# Mutating a minibinder against a bacterial DUF3179 protein

The starting design was an 84-residue minibinder modelled against a bacterial DUF3179 domain-containing protein, possibly a single domain of it. Nothing was measured at the bench: all structures and outcomes here were computed.

Target: MACGGPDPTLAPTQPDPTSANLEPTSIIPEGSSVVPKLVPDVDKSIHSVPLEDIFFDTSGTVNARFVPLSEISDELQADLRDAIIPVDLPVYGGSDALPWLEDDDLVLGYESGDEAFAYPINILNFHEMVNDVIGGDPVLITYCPLCVSGVVFSREVDGQTLTFGNTSALYQSDLVLYDHQTGTYWFQVAGEAVVGTMTGSHLDSLPSATMPWGRWKSLHPDTLLLTGVEGGLETFLRGPPTATVSGAGTKKS

Starting binder: MDENLSKNEFKKALKEVLKKYFGDEFEIYNVAPEFEEFYENRKSAFLIVRKLPISKEELLEVLKKKFKNVEVEPMGLGRFIIEV

This is the structural model for those sequences.
């Protein structure tokens, strides 16, 4: 059992305020995944790819179909933002924190300095991305279930730290992300901004590896393992009260 | 009938019907942990269908050829939770 501690959630880097700042004014972690209250609409006048090649999946609606960005209403676009909830406050445990995770299950593995992190594909299939701060660096862990591709990026772009969400859109059968600060659309696998004010900007990719959990554990016995999110994974899956990943299992209704 | 399937039998039956209609353009994952205390009479799976577009209703039509009491919850971008 890794000694990751009872709540090794490294993502919510909530700096302790100084004694002068012990008020709850410091509830927003530095580099956190906190979504700005007013996220700008994407500026469709600026784009490097045809708008008609970006398709929204409306399969959860009455008239489910793929709708191109060139035709989708602003209202439906806004409704689809973060419908697949990003992991903004990840909860980590040690290598035995998820008894249901089997050695043959895939994880996306990421190393920062002497620390190792495993992200079960089982969990990423529901969330697609993790906004985190690891080793003091703002990082974005991404996984596209449709194209089976995991990429980790720095979230520092052009001197600015961004946080990312899901558009419910695809480009070339891969995820289209958006940043909460400018509303720009990003092509996930390439880390490239393709629609909006940041078009032409790139996310710097960081080394990562997708492999069986058993292999990752043998390489990194002290790995941290994504186990859940505050208000996230279990709520998203079932709607009932969140069951922690402490081995109590997932509750339904 | 559906409620009498074991978890492995459910996944096998799900795979067989999906392969018939989607070929190899799908994947099935475990959604719920193996801690079955709260789900003893229910089976669930997370399904990714890569043959898009597909609606909840279209997927239900396929699954009802094999399962009497199946529920489909769309999660977007070809993702579904399947319960029996």

The binder's V31, F46, M75 and I81 gathered around the target's helical F126, with R79 forming a salt bridge to target E128 nearby. Further out, binder P33 rested on W100, I48 and R50 met P145 and L146, and L52 and P53 covered F66. Each variant was built on the running best and compared with it.

## The sheet and its loops

M75E+L77N changed a strand 3 methionine that touched target F126 and a loop leucine that lay against D57, S168 and L170, its backbone hydrogen-bonded to D57. The predicted grip loosened, and the variant could not be placed reliably. Polar side chains probably suited these partly greasy surfaces poorly, though either mutation could have been responsible.

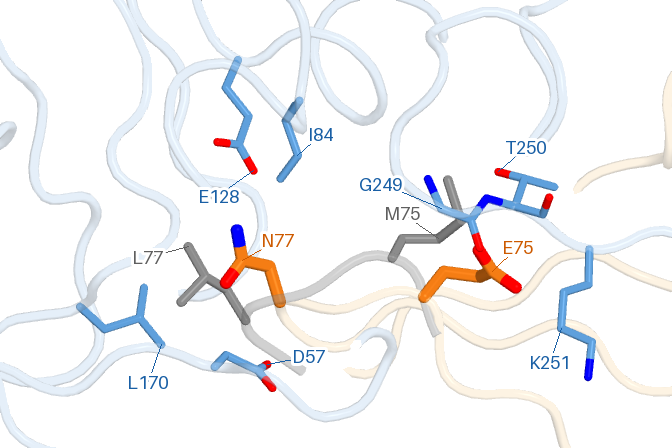
M75E+L77N near target D57, I84, E128 and L170, with old side chains gray, new ones orange and target residues blue. In every panel, a dashed line is a polar contact in that particular model; only those that persist from model to model count as bonds in the text.

K68P replaced a loop lysine that had no lasting contact with the target. The computed call on binding was unfavorable, with no dependable pose. Contacts did not explain this; proline's restricted backbone may have strained the binder's own loop.

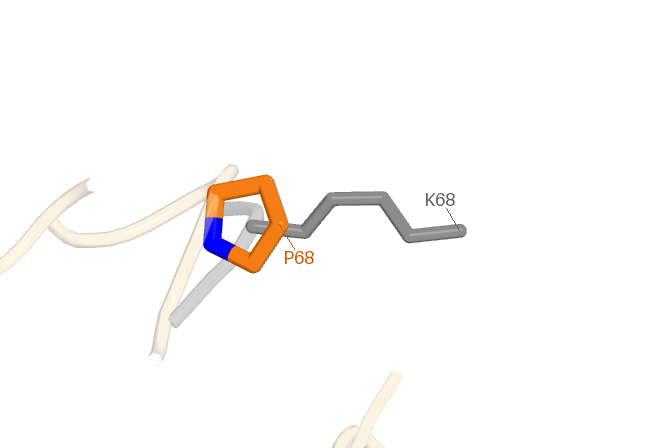
K68P laid onto the earlier pose, with no target residue near enough to draw.

Y29A+P33T altered a strand 1 tyrosine that grazed target N125 and the helix 2 proline on W100. With both in place, predicted binding stayed level. A29 still grazed N125, T33 let go of W100, and the pose shifted, costing binder R79 its hydrogen bond to the N125 backbone. Neither original side chain seemed essential here.

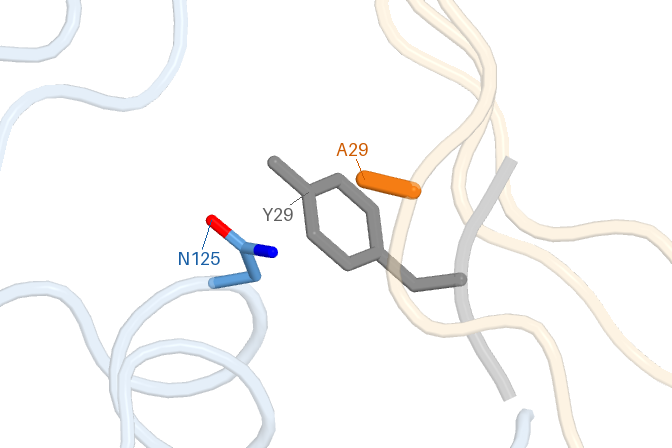
Y29A beside target N125.

G78D+I81V changed a loop glycine that brushed target D57 and a strand 4 isoleucine on F126. The modelled grip weakened, leaving no trustworthy placement. Aspartate may have repelled D57 or distorted the turn, while the shorter valine may have covered F126 less well.

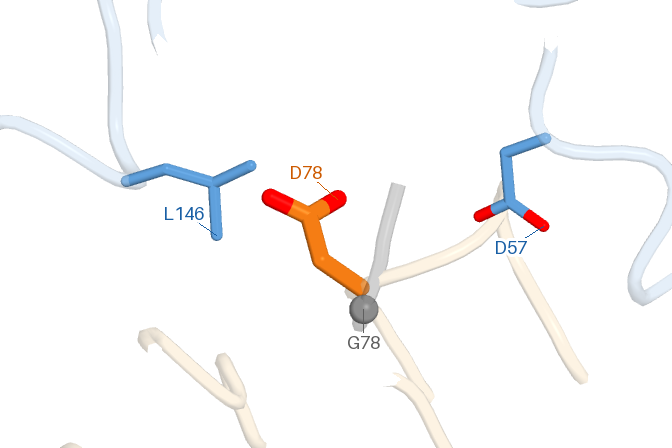
G78D laid onto the earlier pose, near target D57 and L146.

## Helix 2 and the strand 3–4 hairpin

F35M+F38T replaced two helix 2 phenylalanines, neither in steady contact with the target. The predicted effect on binding was neutral. The pose moved, but neither new residue found a partner, so there was apparently little to lose here in this arrangement.

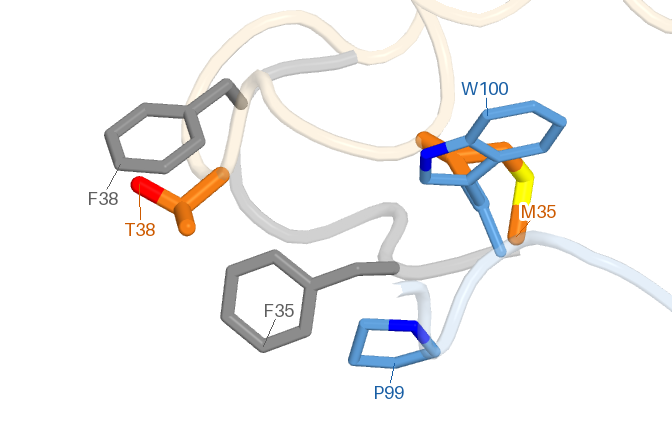
F35M+F38T near target P99 and W100, with the old binder laid onto the new pose.

Y39H changed a loop tyrosine that just reached target K251. With histidine there, predicted binding held level. H39 made no stable contact, although the binder shifted and its F38 met target L233. The K251 contact looked dispensable.

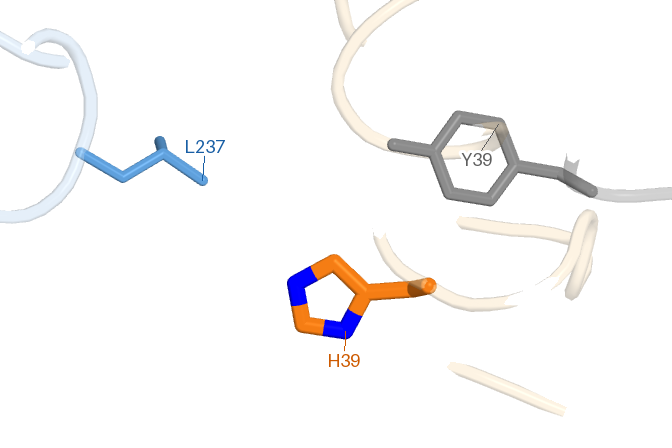
Y39H near target L237, with the old binder laid onto the new pose.

P74N+G76S altered two strand 3 residues: the proline skimmed target S59 and G60, and the glycine skimmed D57 and S59. The predicted grip slackened, and no convincing pose emerged. Such light contacts explained little, but proline and glycine have unusual backbone preferences that may have shaped this hairpin.

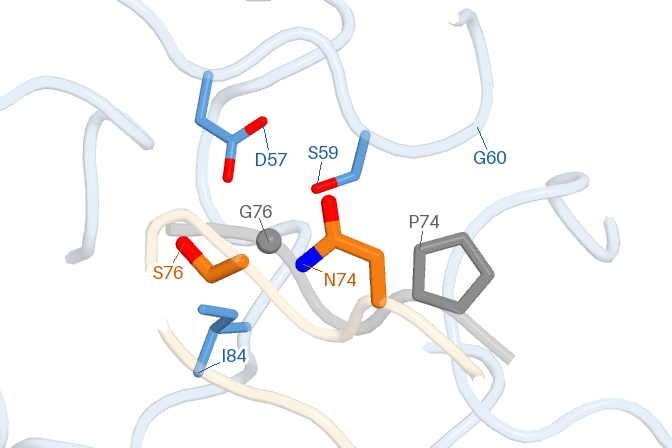
P74N+G76S near target D57, S59, G60 and I84.

I48F+R79M replaced a strand 2 isoleucine on target P145 and the strand 4 arginine. That arginine lay against I84, E128 and P145, paired with E128's charge and hydrogen-bonded to the N125 backbone. The computed verdict was unfavorable, and the placement was uncertain. Methionine's side chain could supply neither polar interaction, and phenylalanine may have crowded P145; their effects could not be separated.

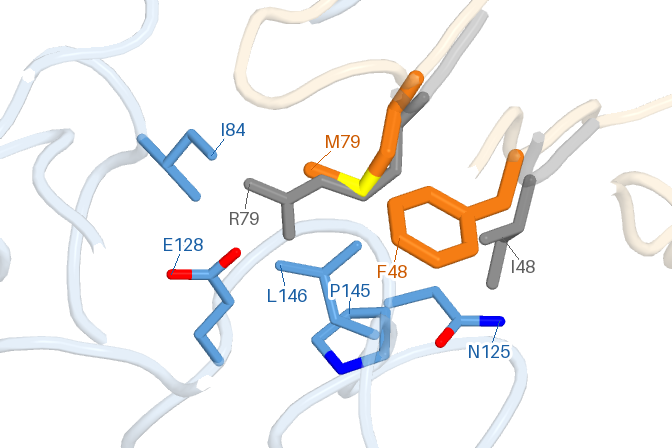
I48F+R79M among target I84, N125, E128, P145 and L146.

Y39R+E73D changed the tyrosine near target K251 and a strand 3 glutamate with no regular partner. Predicted binding stayed about the same. The pose shifted and neither replacement engaged the target, again suggesting that position 39 contributed little.

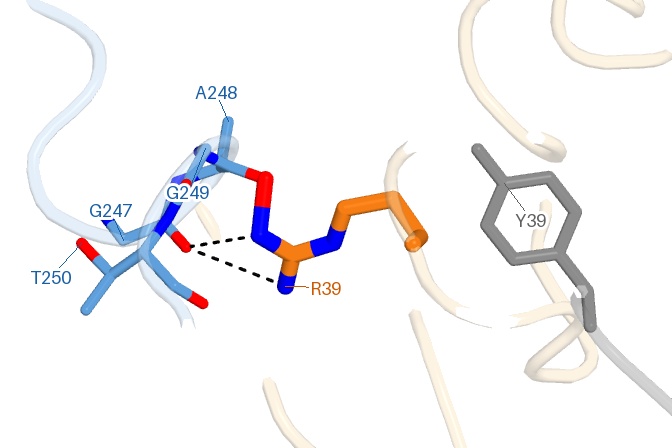
Y39R near target G247, A248, G249 and T250, with the old binder laid onto the new pose.

R79K changed only the arginine that linked target E128 to the N125 backbone and touched I84 and P145. The predicted grip tightened, and this became the running best. K79 kept the salt bridge and hydrogen-bonded to the backbones of both N125 and F126, while giving up arginine's packing. The binder also resettled, with its F35 now against the target. Lysine's compact charged tip probably fitted the carbonyls at this helix end better, and it preserved the charge that methionine had lacked.

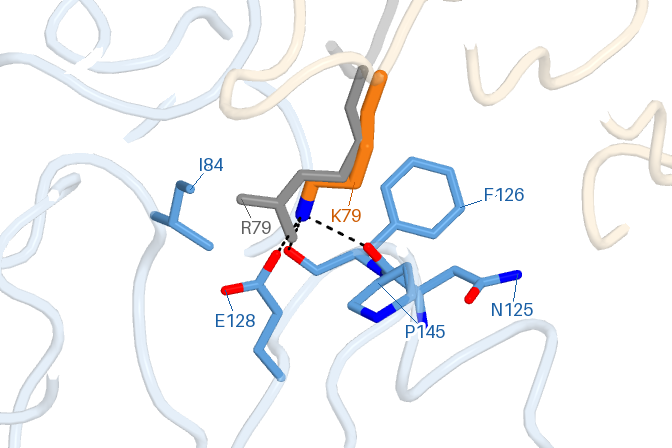
R79K among target I84, N125, F126, E128 and P145.

## The patches around target F126 and F66

F35M, made on the R79K design, replaced a ring that now touched target F126, L233, F236 and L237. The predicted call was neutral. M35 retained only L237, so the ring's broader reach seemed to add little, although the contacts did not reveal why.

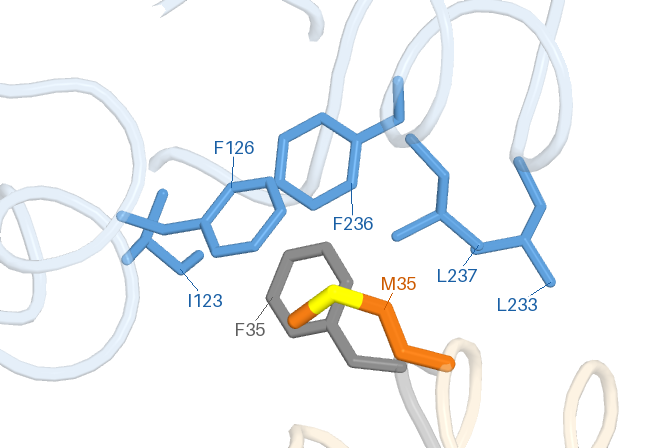
F35M facing target I123, F126, L233, F236 and L237.

P53S changed the loop proline resting on target F66. With serine in place, predicted binding fell. S53 had no persistent contact, and the pose shifted. Proline rings sit well against aromatic faces and stiffen loops, and a small polar serine probably lost both advantages.

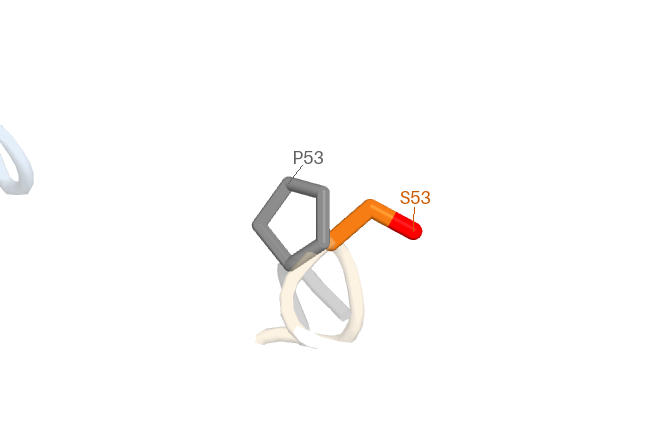
P53S with the old binder laid onto the new pose and no target residue close enough to draw.

A32P+F35I changed a loop alanine on target W100 and the phenylalanine on F126, L233, F236 and L237. The modelled grip tightened greatly, making this the running best. P32 touched both W100 and F126, while I35 kept F126, F236 and L237. Elsewhere, binder F38 met E234, S55 met A64, and K79 gained P145 but lost its hydrogen bond to F126.

Proline may have braced the approach to helix 2 while filling space between the target's aromatics, and isoleucine may have fitted the hydrophobic patch more snugly. Neither was tried alone, so the credit belonged to the pair.

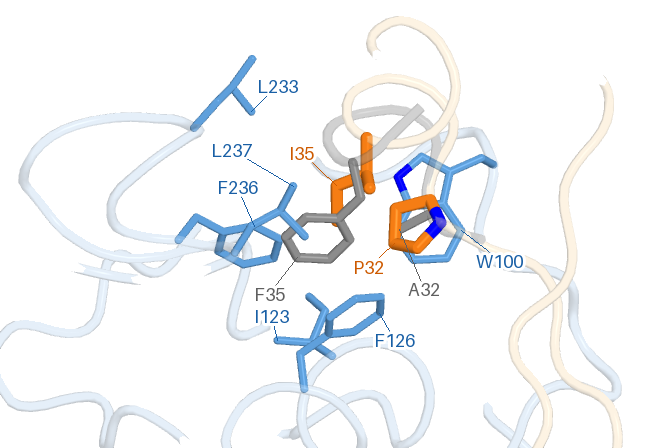
A32P+F35I against target W100, F126, L233, F236 and L237.

Y29W+F46L altered the strand 1 tyrosine, by now against target I121 and N125, and a strand 2 phenylalanine on N125 and F126. The computed call was favorable, and both mutations joined the running best. W29 added N122 to its contacts, while L46 kept the same partners. Binder V31 gained contact with F126, P53 with R65 and K79 with N125, while the S55–A64 and K79–P145 contacts disappeared.

Tryptophan probably covered more of the target helix, with the smaller leucine perhaps making room. Since alanine had been tolerated at 29 earlier, any benefit of a large ring may have depended on the new pose or on L46.

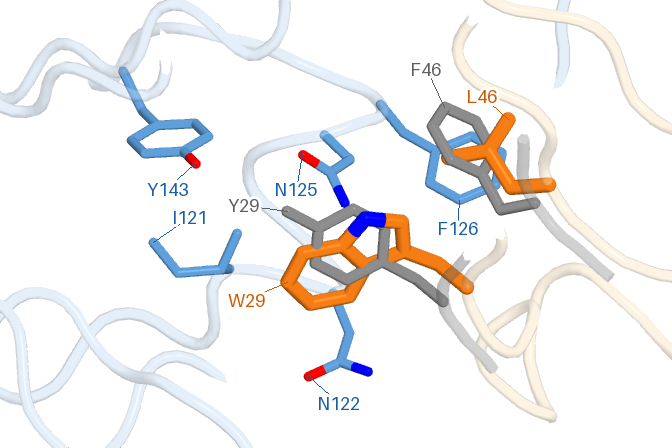
Y29W+F46L along target I121, N122, N125 and F126.

## Strand 3 and the interface rim

E71D+M75L changed two strand 3 residues, a glutamate that made no steady contact and the methionine on target F126. With these in place, predicted binding remained level. D71 stayed unengaged and L75 kept F126, though binder F38 lost L237. Leucine apparently preserved the nonpolar contact that the earlier glutamate would have struggled to provide.

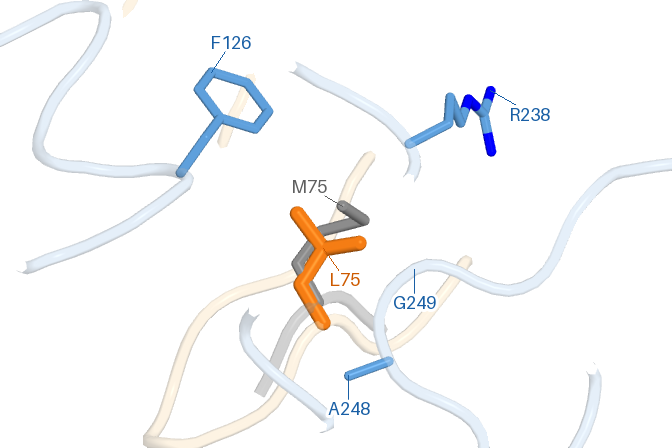
M75L near target F126, R238, A248 and G249.

E73T replaced the other unengaged strand 3 glutamate. The predicted grip neither tightened nor loosened. T73 found no partner, though neighboring binder P74 settled against target S59. As with aspartate earlier, the side chain here seemed to matter little.

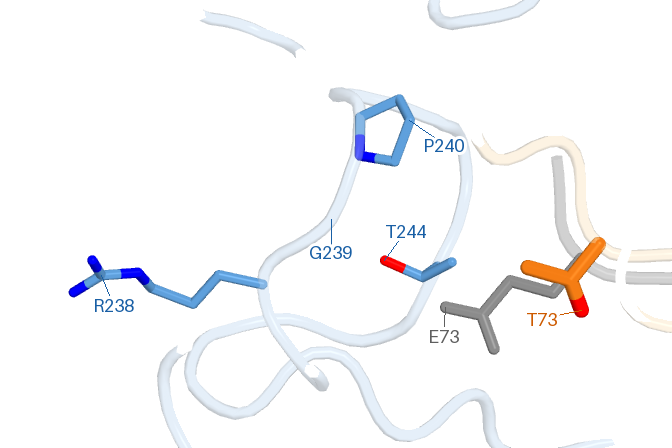
E73T near target R238, G239, P240 and T244.

N30K+L77M changed two loop residues: an asparagine that grazed target N122, and the leucine on I84, S168 and L170 whose backbone bonded to D57. The computed effect on binding was neutral. K30 lay against W100, hydrogen-bonded to its backbone and formed salt bridges with target E102 and D105. M77 kept the leucine's packing but lost the D57 bond, and binder K79 lost its packing against N125. Gains and losses may have cancelled, or the new salt bridges may have been worth little in competition with water.

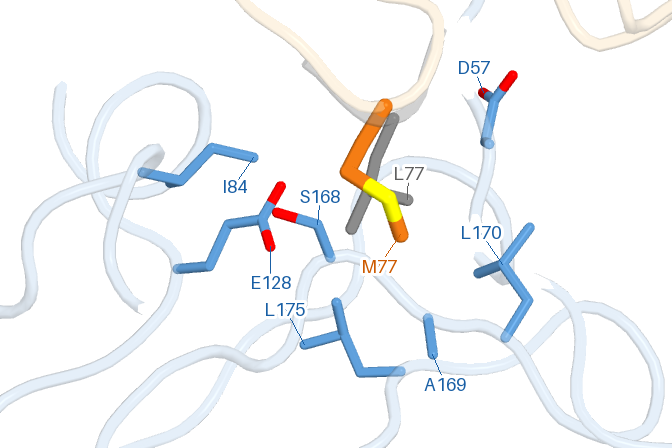
L77M among target D57, I84, S168, L170 and L175.

## What the target wants

The overall best design carried Y29W+A32P+F35I+F46L+R79K. It had a confidently modelled interface and was predicted to bind far better than the start.

Final binder: MDENLSKNEFKKALKEVLKKYFGDEFEIWNVPPEIEEFYENRKSALLIVRKLPISKEELLEVLKKKFKNVEVEPMGLGKFIIEV

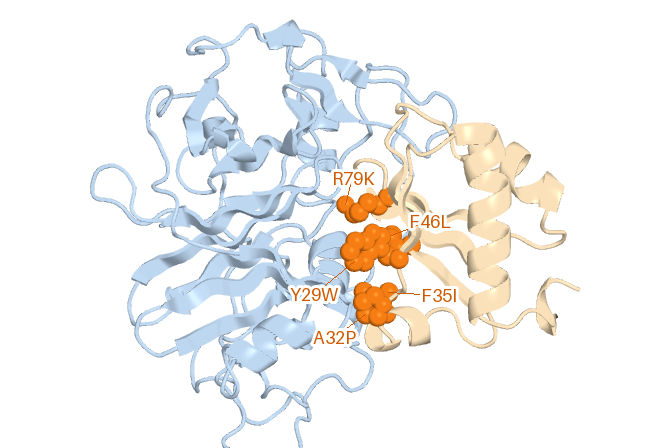
The final complex, with the target pale blue, the binder pale orange and side chains that differ from the start as orange spheres.

The predictions favored a nonpolar cradle for target F126, built from binder V31, P32, I35, L46, M75 and I81. P32 also reached target W100, I35 and F38 extended onto the patch around L237, and W29 covered I121, N122 and N125. Fit appeared to matter more than bulk, although the changes at 32 and 35, and at 29 and 46, were favored only as pairs.

The clearest single preferences were lysine at binder 79, between target E128 and the N125 backbone, and proline at 53, against target F66. Leucine or methionine was tolerated at both 75 and 77, whereas positions 39, 71 and 73 were indifferent to the replacements tried.

The predictions argued against serine at 53 and proline at 68. With less certainty, because these came in pairs, they also discouraged polar residues at 75 and 77, removing the charge at 79, enlarging I48, shortening I81, and replacing P74, G76 or G78.